User: A glutamine, flanked by a lysine and an arginine, sits in a loop of my target, a DUF5675 domain-containing protein from Flavobacteriales.

The target sequence is: MELQLLRTYMSKGTNGRLYHDGRELCKCIELGWHKNAKQRSCVPEGEYRLSKRYSSRHGWHFQLMDVPGRSLILVHPANCAERELLGCIAPVTGHTGEGRGYSSRLAMQKLKDLLFPIMDQGHIVKLLISS

My starting minibinder is: GIEEDREVMIRALNRLLDNATLEEIEREKRRVLRMIRRRLAAGEDPERYKSMENVVLYEVELIEDEARRKGR

Co-folded model of the target and the binder:
Amino acid sequence: MELQLLRTYMSKGTNGRLYHDGRELCKCIELGWHKNAKQRSCVPEGEYRLSKRYSSRHGWHFQLMDVPGRSLILVHPANCAERELLGCIAPVTGHTGEGRGYSSRLAMQKLKDLLFPIMDQGHIVKLLISS
Amino acid sequence: GIEEDREVMIRALNRLLDNATLEEIEREKRRVLRMIRRRLAAGEDPERYKSMENVVLYEVELIEDEARRKGR
């Protein structure tokens, strides 16, 4: 299964549209591109395998695997990239500004509802990030 | 102000990536949280400093989990 994240790079952050099979599932927000600098930049464009991950504070979420020069790049809720992200990707219901959105937890739940059953059956989920 | 304190946070978290022991992580966590909580106690920019506190707590948890997994 493959998802497509189509980015628009902006000065205060990066806004995205997330697609599956040509249909937009939700929006995304990320930090701006800063040459893949750790905890300051969104990650490079490319294709990444997603895995399920758990932590006490995030609950169940997703991790991008094998990101060049980065570790612990997750998909988790946030409505403001500049305040809440250090390189991770946040699904949002809609954009309110550059790197800003609303109802991220609702968008996150939609992704979990779609992807967790597929992952639990042992199928690979990939995220293609482009602009 | 908030921008300078955010830089202190980012540099501290960056130093903890990949190499830190659990003891080093706890020490840096306490230092950064003390800085943030002094601002919150003073009533400074409560929305942004509360968000920064959450970022530290979330990121340190991830770093701790990785350190435990790697036997550090």

How do they meet?

Advisor: That glutamine is the target's Q39, and binder helix 1 lies against it and its neighbours K38 and R40. Binder helix 3 covers the target's L72, L74 and L86 and reaches its R57 and R83. Every structure and outcome here comes from prediction rather than measurement. Each step is compared with the baseline, the best design so far.

User: Binder L57 rests against target R57. Is the L57F variant an improvement over the starting design?

Advisor: No, it is predicted to be a large step backward. No reliable binding arrangement emerges, perhaps because the rigid ring does not fit where leucine does. L57 stays.

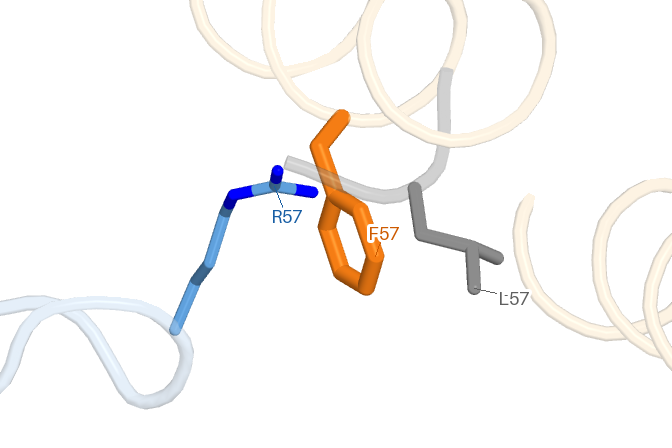
L57F beside target R57, with the old side chain gray, the new one orange and target residues blue. Only one of the repeated predictions is pictured each time, with dashes for its possible hydrogen bonds; the description keeps to bonds found in a majority of the models.

User: Binder P46 has no consistent target contact, while E59 leans on target L86. Is P46I/E59G expected to enhance or reduce affinity?

Advisor: It is expected to reduce it sharply, so neither change is kept. Neither new residue holds a contact. Binder S51 settles against target R83, but binder D18 loses its salt bridge to target K38. Glycine may uncover L86 and loosen helix 3, though the two changes cannot be separated.

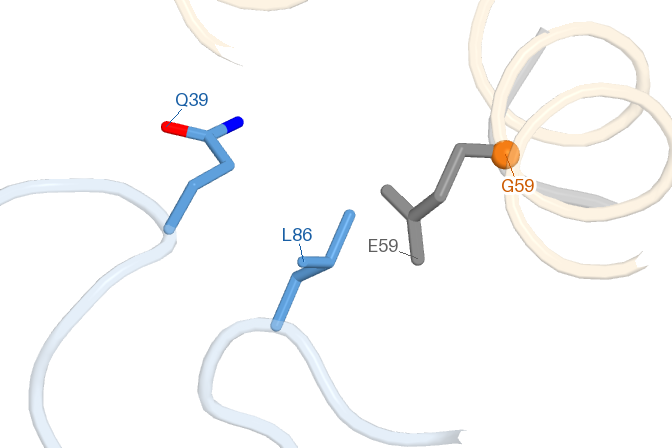
E59G with target Q39 and L86.

User: How would E59D, which shortens that same side chain at target L86, change the interaction?

Advisor: It would weaken it greatly in the prediction, leaving no dependable placement. The charge is unchanged, so shorter reach or aspartate's poorer fit to a helix may be responsible.

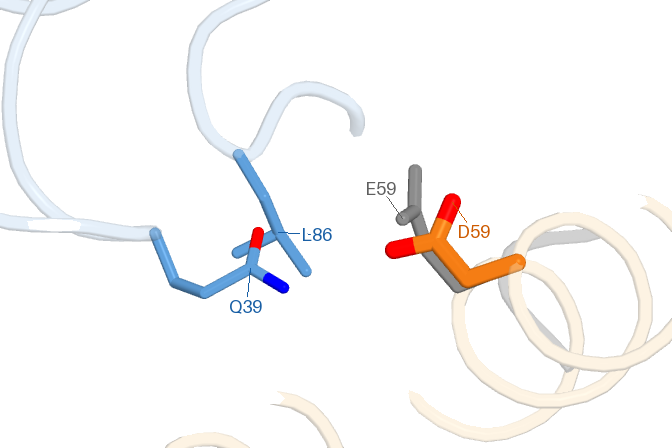
E59D with target Q39 and L86.

User: Binder S51 only grazes target R83. Estimate whether S51W improves, impairs or maintains binding.

Advisor: It likely impairs it badly, with no convincing complex predicted. Tryptophan may be too bulky for this spot. The starting design remains the baseline.

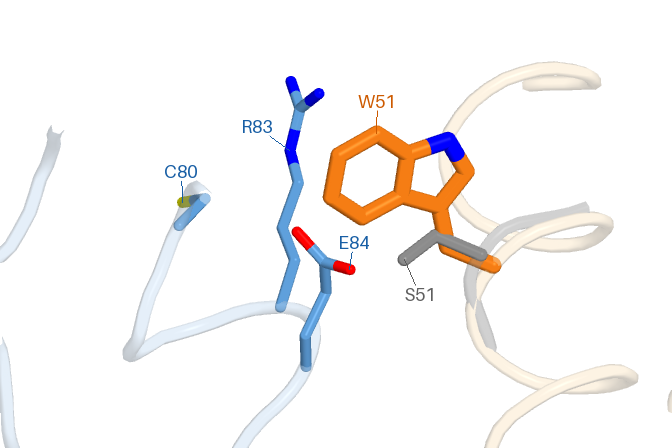
S51W with target C80, R83 and E84.

User: Is binding gained or reduced with S51A/E59R, which replaces both the serine near target R83 and the glutamate on target L86?

Advisor: Gained, by prediction, and this becomes the baseline. Binder A51 nestles against R83. Binder R59 still touches L86 and hydrogen-bonds to target Q39 and the backbone of target L72, while binder Y58 picks up target L74 and H76. Arginine plausibly covers the leucine with its stem and reaches polar partners with its tip, but neither change can take sole credit.

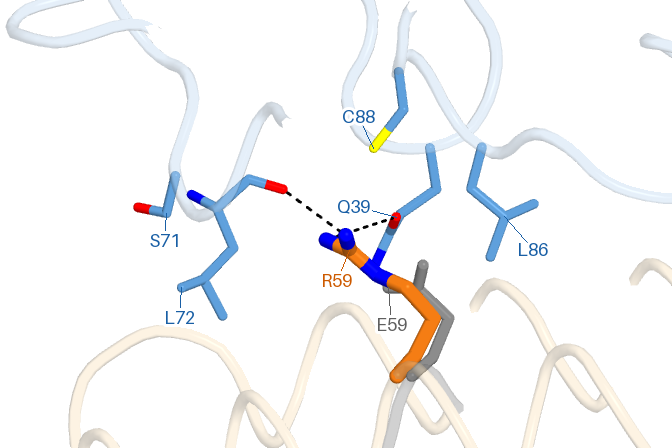
E59R with target Q39, S71, L72, L86 and C88.

User: Binder Y58 now lies against target H58, L74 and H76, hydrogen-bonding to the last. Is Y58K an improvement over the baseline?

Advisor: Yes, a predicted improvement, and it is carried forward. Binder K58 lies along target R57 and H58. Binder R59 adds a hydrogen bond to the backbone of target S71, and binder L62 reaches target H58. A slimmer, flexible side chain may let its neighbours seat more closely.

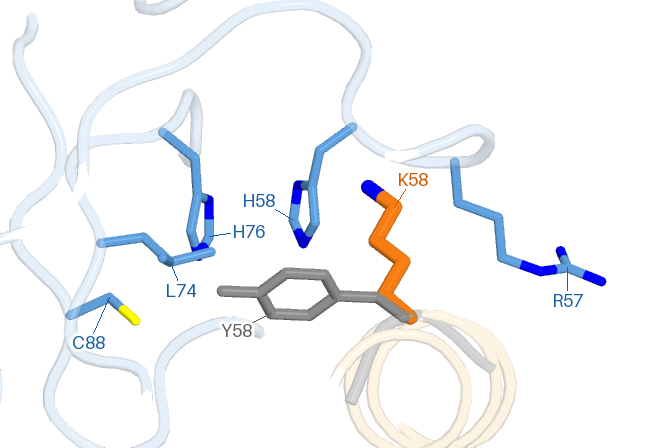
Y58K with target R57, H58, L74 and H76.

User: Binder E47 touches target R83 and forms a salt bridge with it. Is E47A expected to enhance or reduce affinity?

Advisor: It is expected to reduce it greatly, so E47 stays. Alanine hardly reaches R83, and binder D18 loses a hydrogen bond to target S71. This position probably needs enough side chain to engage the arginine.

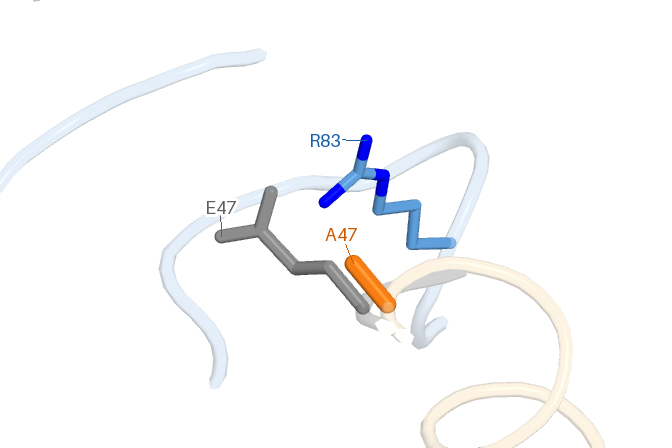
E47A with target R83.

User: Binder V55 sits on target E84 and L86, and binder L62 on target H58, L72 and L74. How would V55E/L62N change the interaction?

Advisor: It would weaken it severely in the model, and the pair is dropped. The binder docks differently, and neither new residue keeps a contact. Polar groups probably suit this leucine-rich surface poorly, although either change could be the main cause.

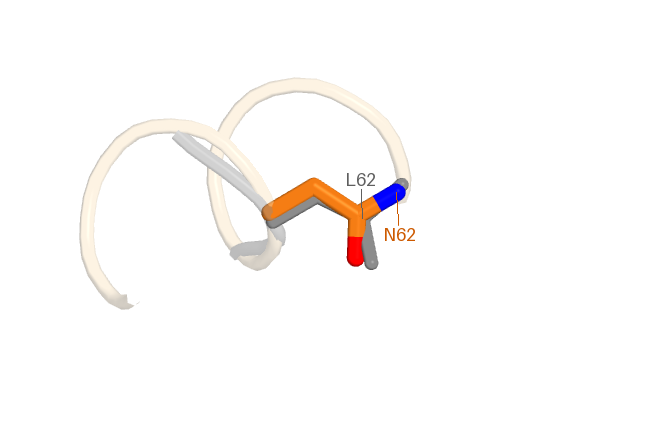
L62N, with the old binder laid onto the new pose and no target residue close enough to draw.

User: Binder L17 only brushes target K38, Q39, S71 and L72. Does L17E improve, impair or maintain binding?

Advisor: It is predicted to improve it, and joins the baseline. Binder E17 hydrogen-bonds to target Q39 and S71. Binder L13 and N14 gain contacts with Q39, while binder R59 gives up its bond there. An acidic group may suit this polar edge near K38 better than leucine does, whether or not the new bonds themselves matter.

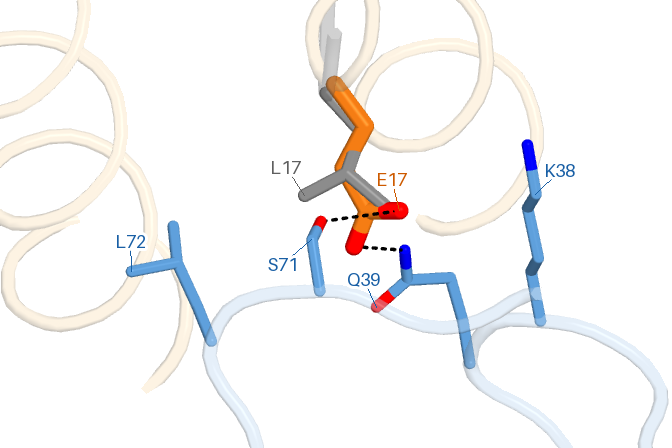
L17E with target K38, Q39, S71 and L72.

User: Binder N14 hydrogen-bonds to target Q39, and binder L57 still rests on target R57. Is binding gained or reduced with N14S/L57M?

Advisor: Neither; predicted binding is about the same, and the baseline stands. Binder S14 only skims target K38 and Q39, while M57 keeps the contact with target R57. The asparagine's bond seems dispensable and flexible methionine tolerable, unless their effects cancel.

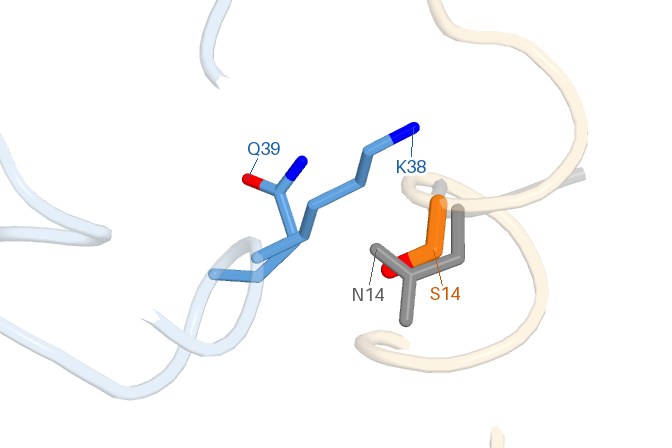
N14S with target K38 and Q39.

User: Binder M9 makes only glancing contact with target L86. Is M9D an improvement?

Advisor: No, it is a major predicted setback, with no trustworthy docking. So faint a contact does not explain the loss. Aspartate might destabilize helix 1 or the binder's own packing.

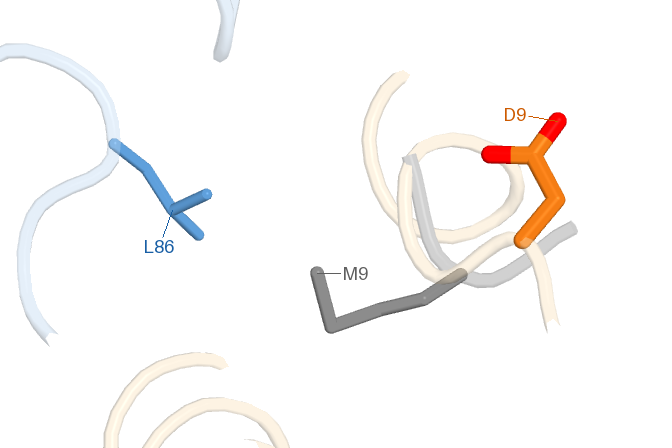
M9D laid onto the earlier design's pose, with target L86.

User: Back to binder E47 and its salt bridge with target R83: is E47H expected to enhance or reduce affinity?

Advisor: It is expected to do neither, so E47 remains. Histidine lies against R83, and binder E61 regains a hydrogen bond to the backbone of target S56. Set beside the alanine result, this suggests that reaching R83 matters more than carrying a negative charge.

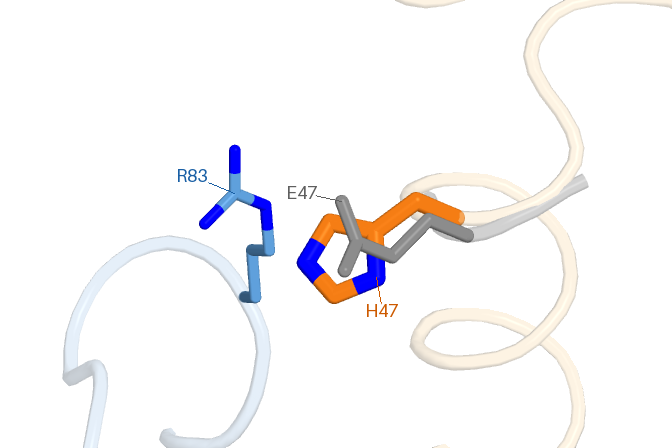
E47H with target R83.

User: Binder L13 presses against target Q39. How would L13K change the interaction?

Advisor: It would weaken predicted binding drastically, with no settled arrangement. Lysine may be unwelcome because it puts positive charge near target K38 and R40 in place of a nonpolar contact. L13 stays.

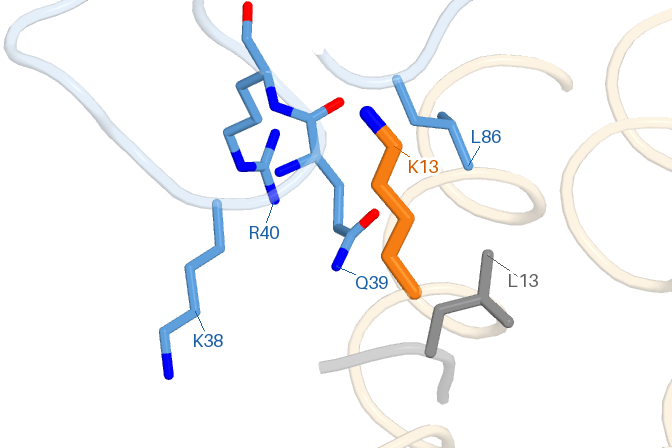
L13K laid onto the earlier design's pose, with target K38, Q39, R40 and L86.

User: Binder E17 hydrogen-bonds to target Q39 and S71. Estimate whether E17D improves, impairs or maintains binding.

Advisor: It likely maintains it, according to the prediction, and E17 is retained. Aspartate makes no lasting contact, and binder D18 loses its salt bridge to target K38. The glutamate's bonds therefore look inessential. Its earlier benefit may come from negative charge or from removing leucine.

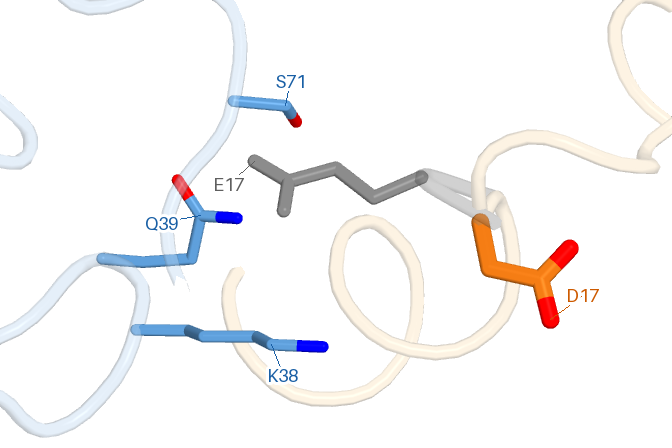
E17D with target K38, Q39 and S71.

User: Binder I10 is tucked against target Q39 and R40. Is binding gained or reduced with I10D?

Advisor: Greatly reduced in the model, which finds no credible complex, so I10 stays. An acid beside an arginine can look attractive, but nonpolar contact with the stems of these target side chains probably matters more.

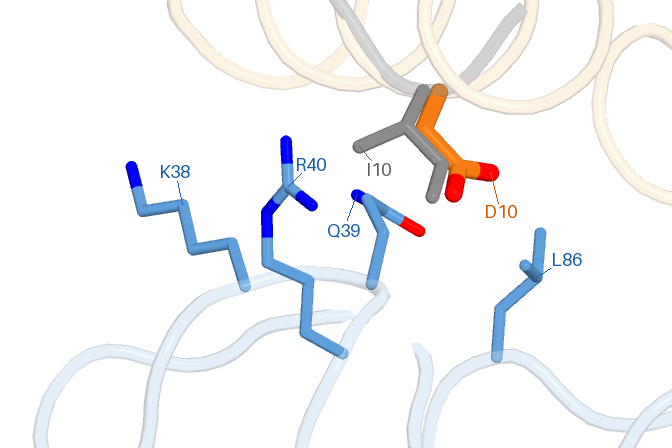
I10D laid onto the earlier design's pose, with target K38, Q39, R40 and L86.

User: Binder E7 forms a salt bridge with target R40, and binder E66 forms one with target R53 while touching target L72. Is E7D/E66F an improvement?

Advisor: No, it is predicted to be far worse, and the binder's placement becomes uncertain. Aspartate may fall short of R40, and phenylalanine cannot form a salt bridge with R53, but their shares of the loss are unknown.

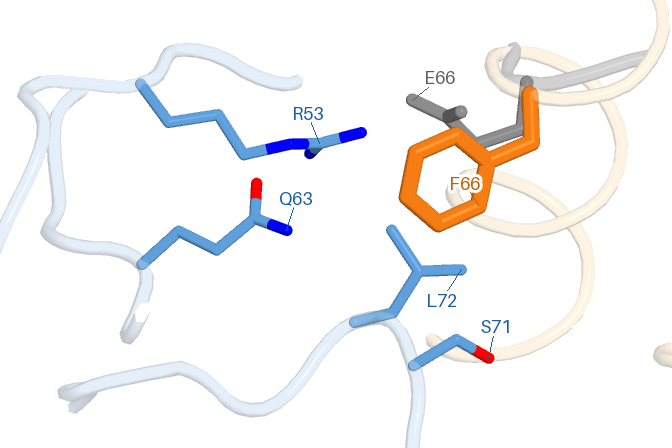
E66F laid onto the earlier design's pose, with target R53, Q63, S71 and L72.

User: Which design is best overall, and what does this target want?

Advisor: The best carries L17E/S51A/Y58K/E59R and is predicted to bind far better than the start, with a confidently modelled interface.

Its sequence is: GIEEDREVMIRALNRLEDNATLEEIEREKRRVLRMIRRRLAAGEDPERYKAMENVVLKRVELIEDEARRKGR

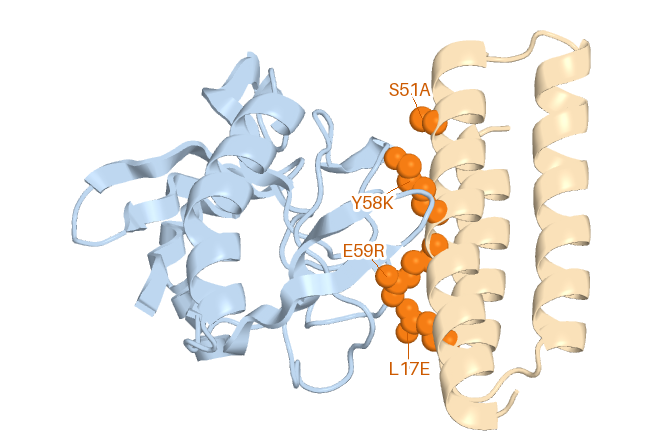
The final complex, with the target pale blue, the binder pale orange and side chains that differ from the start as orange spheres.

The predictions favor nonpolar contacts bordered by polar side chains with good reach. On binder helix 1, they favor hydrophobic I10 and L13 against the target's Q39 loop, methionine retained at 9, and an acid of either length at 17.

On helix 3, they favor keeping V55 and L62 over the target's leucines, leucine or perhaps methionine at 57, and lysine over tyrosine at 58. Small A51 and long R59 are favored as a pair. Binder position 47 does best when it reaches target R83, as glutamate and histidine do, and binder E7 and E66 are best kept opposite target R40 and R53.

The predictions argue against bulky rings at binder positions 51 and 57, aspartate at 9, 10 or 59, lysine at 13, alanine at 47, and making 55 and 62 polar together.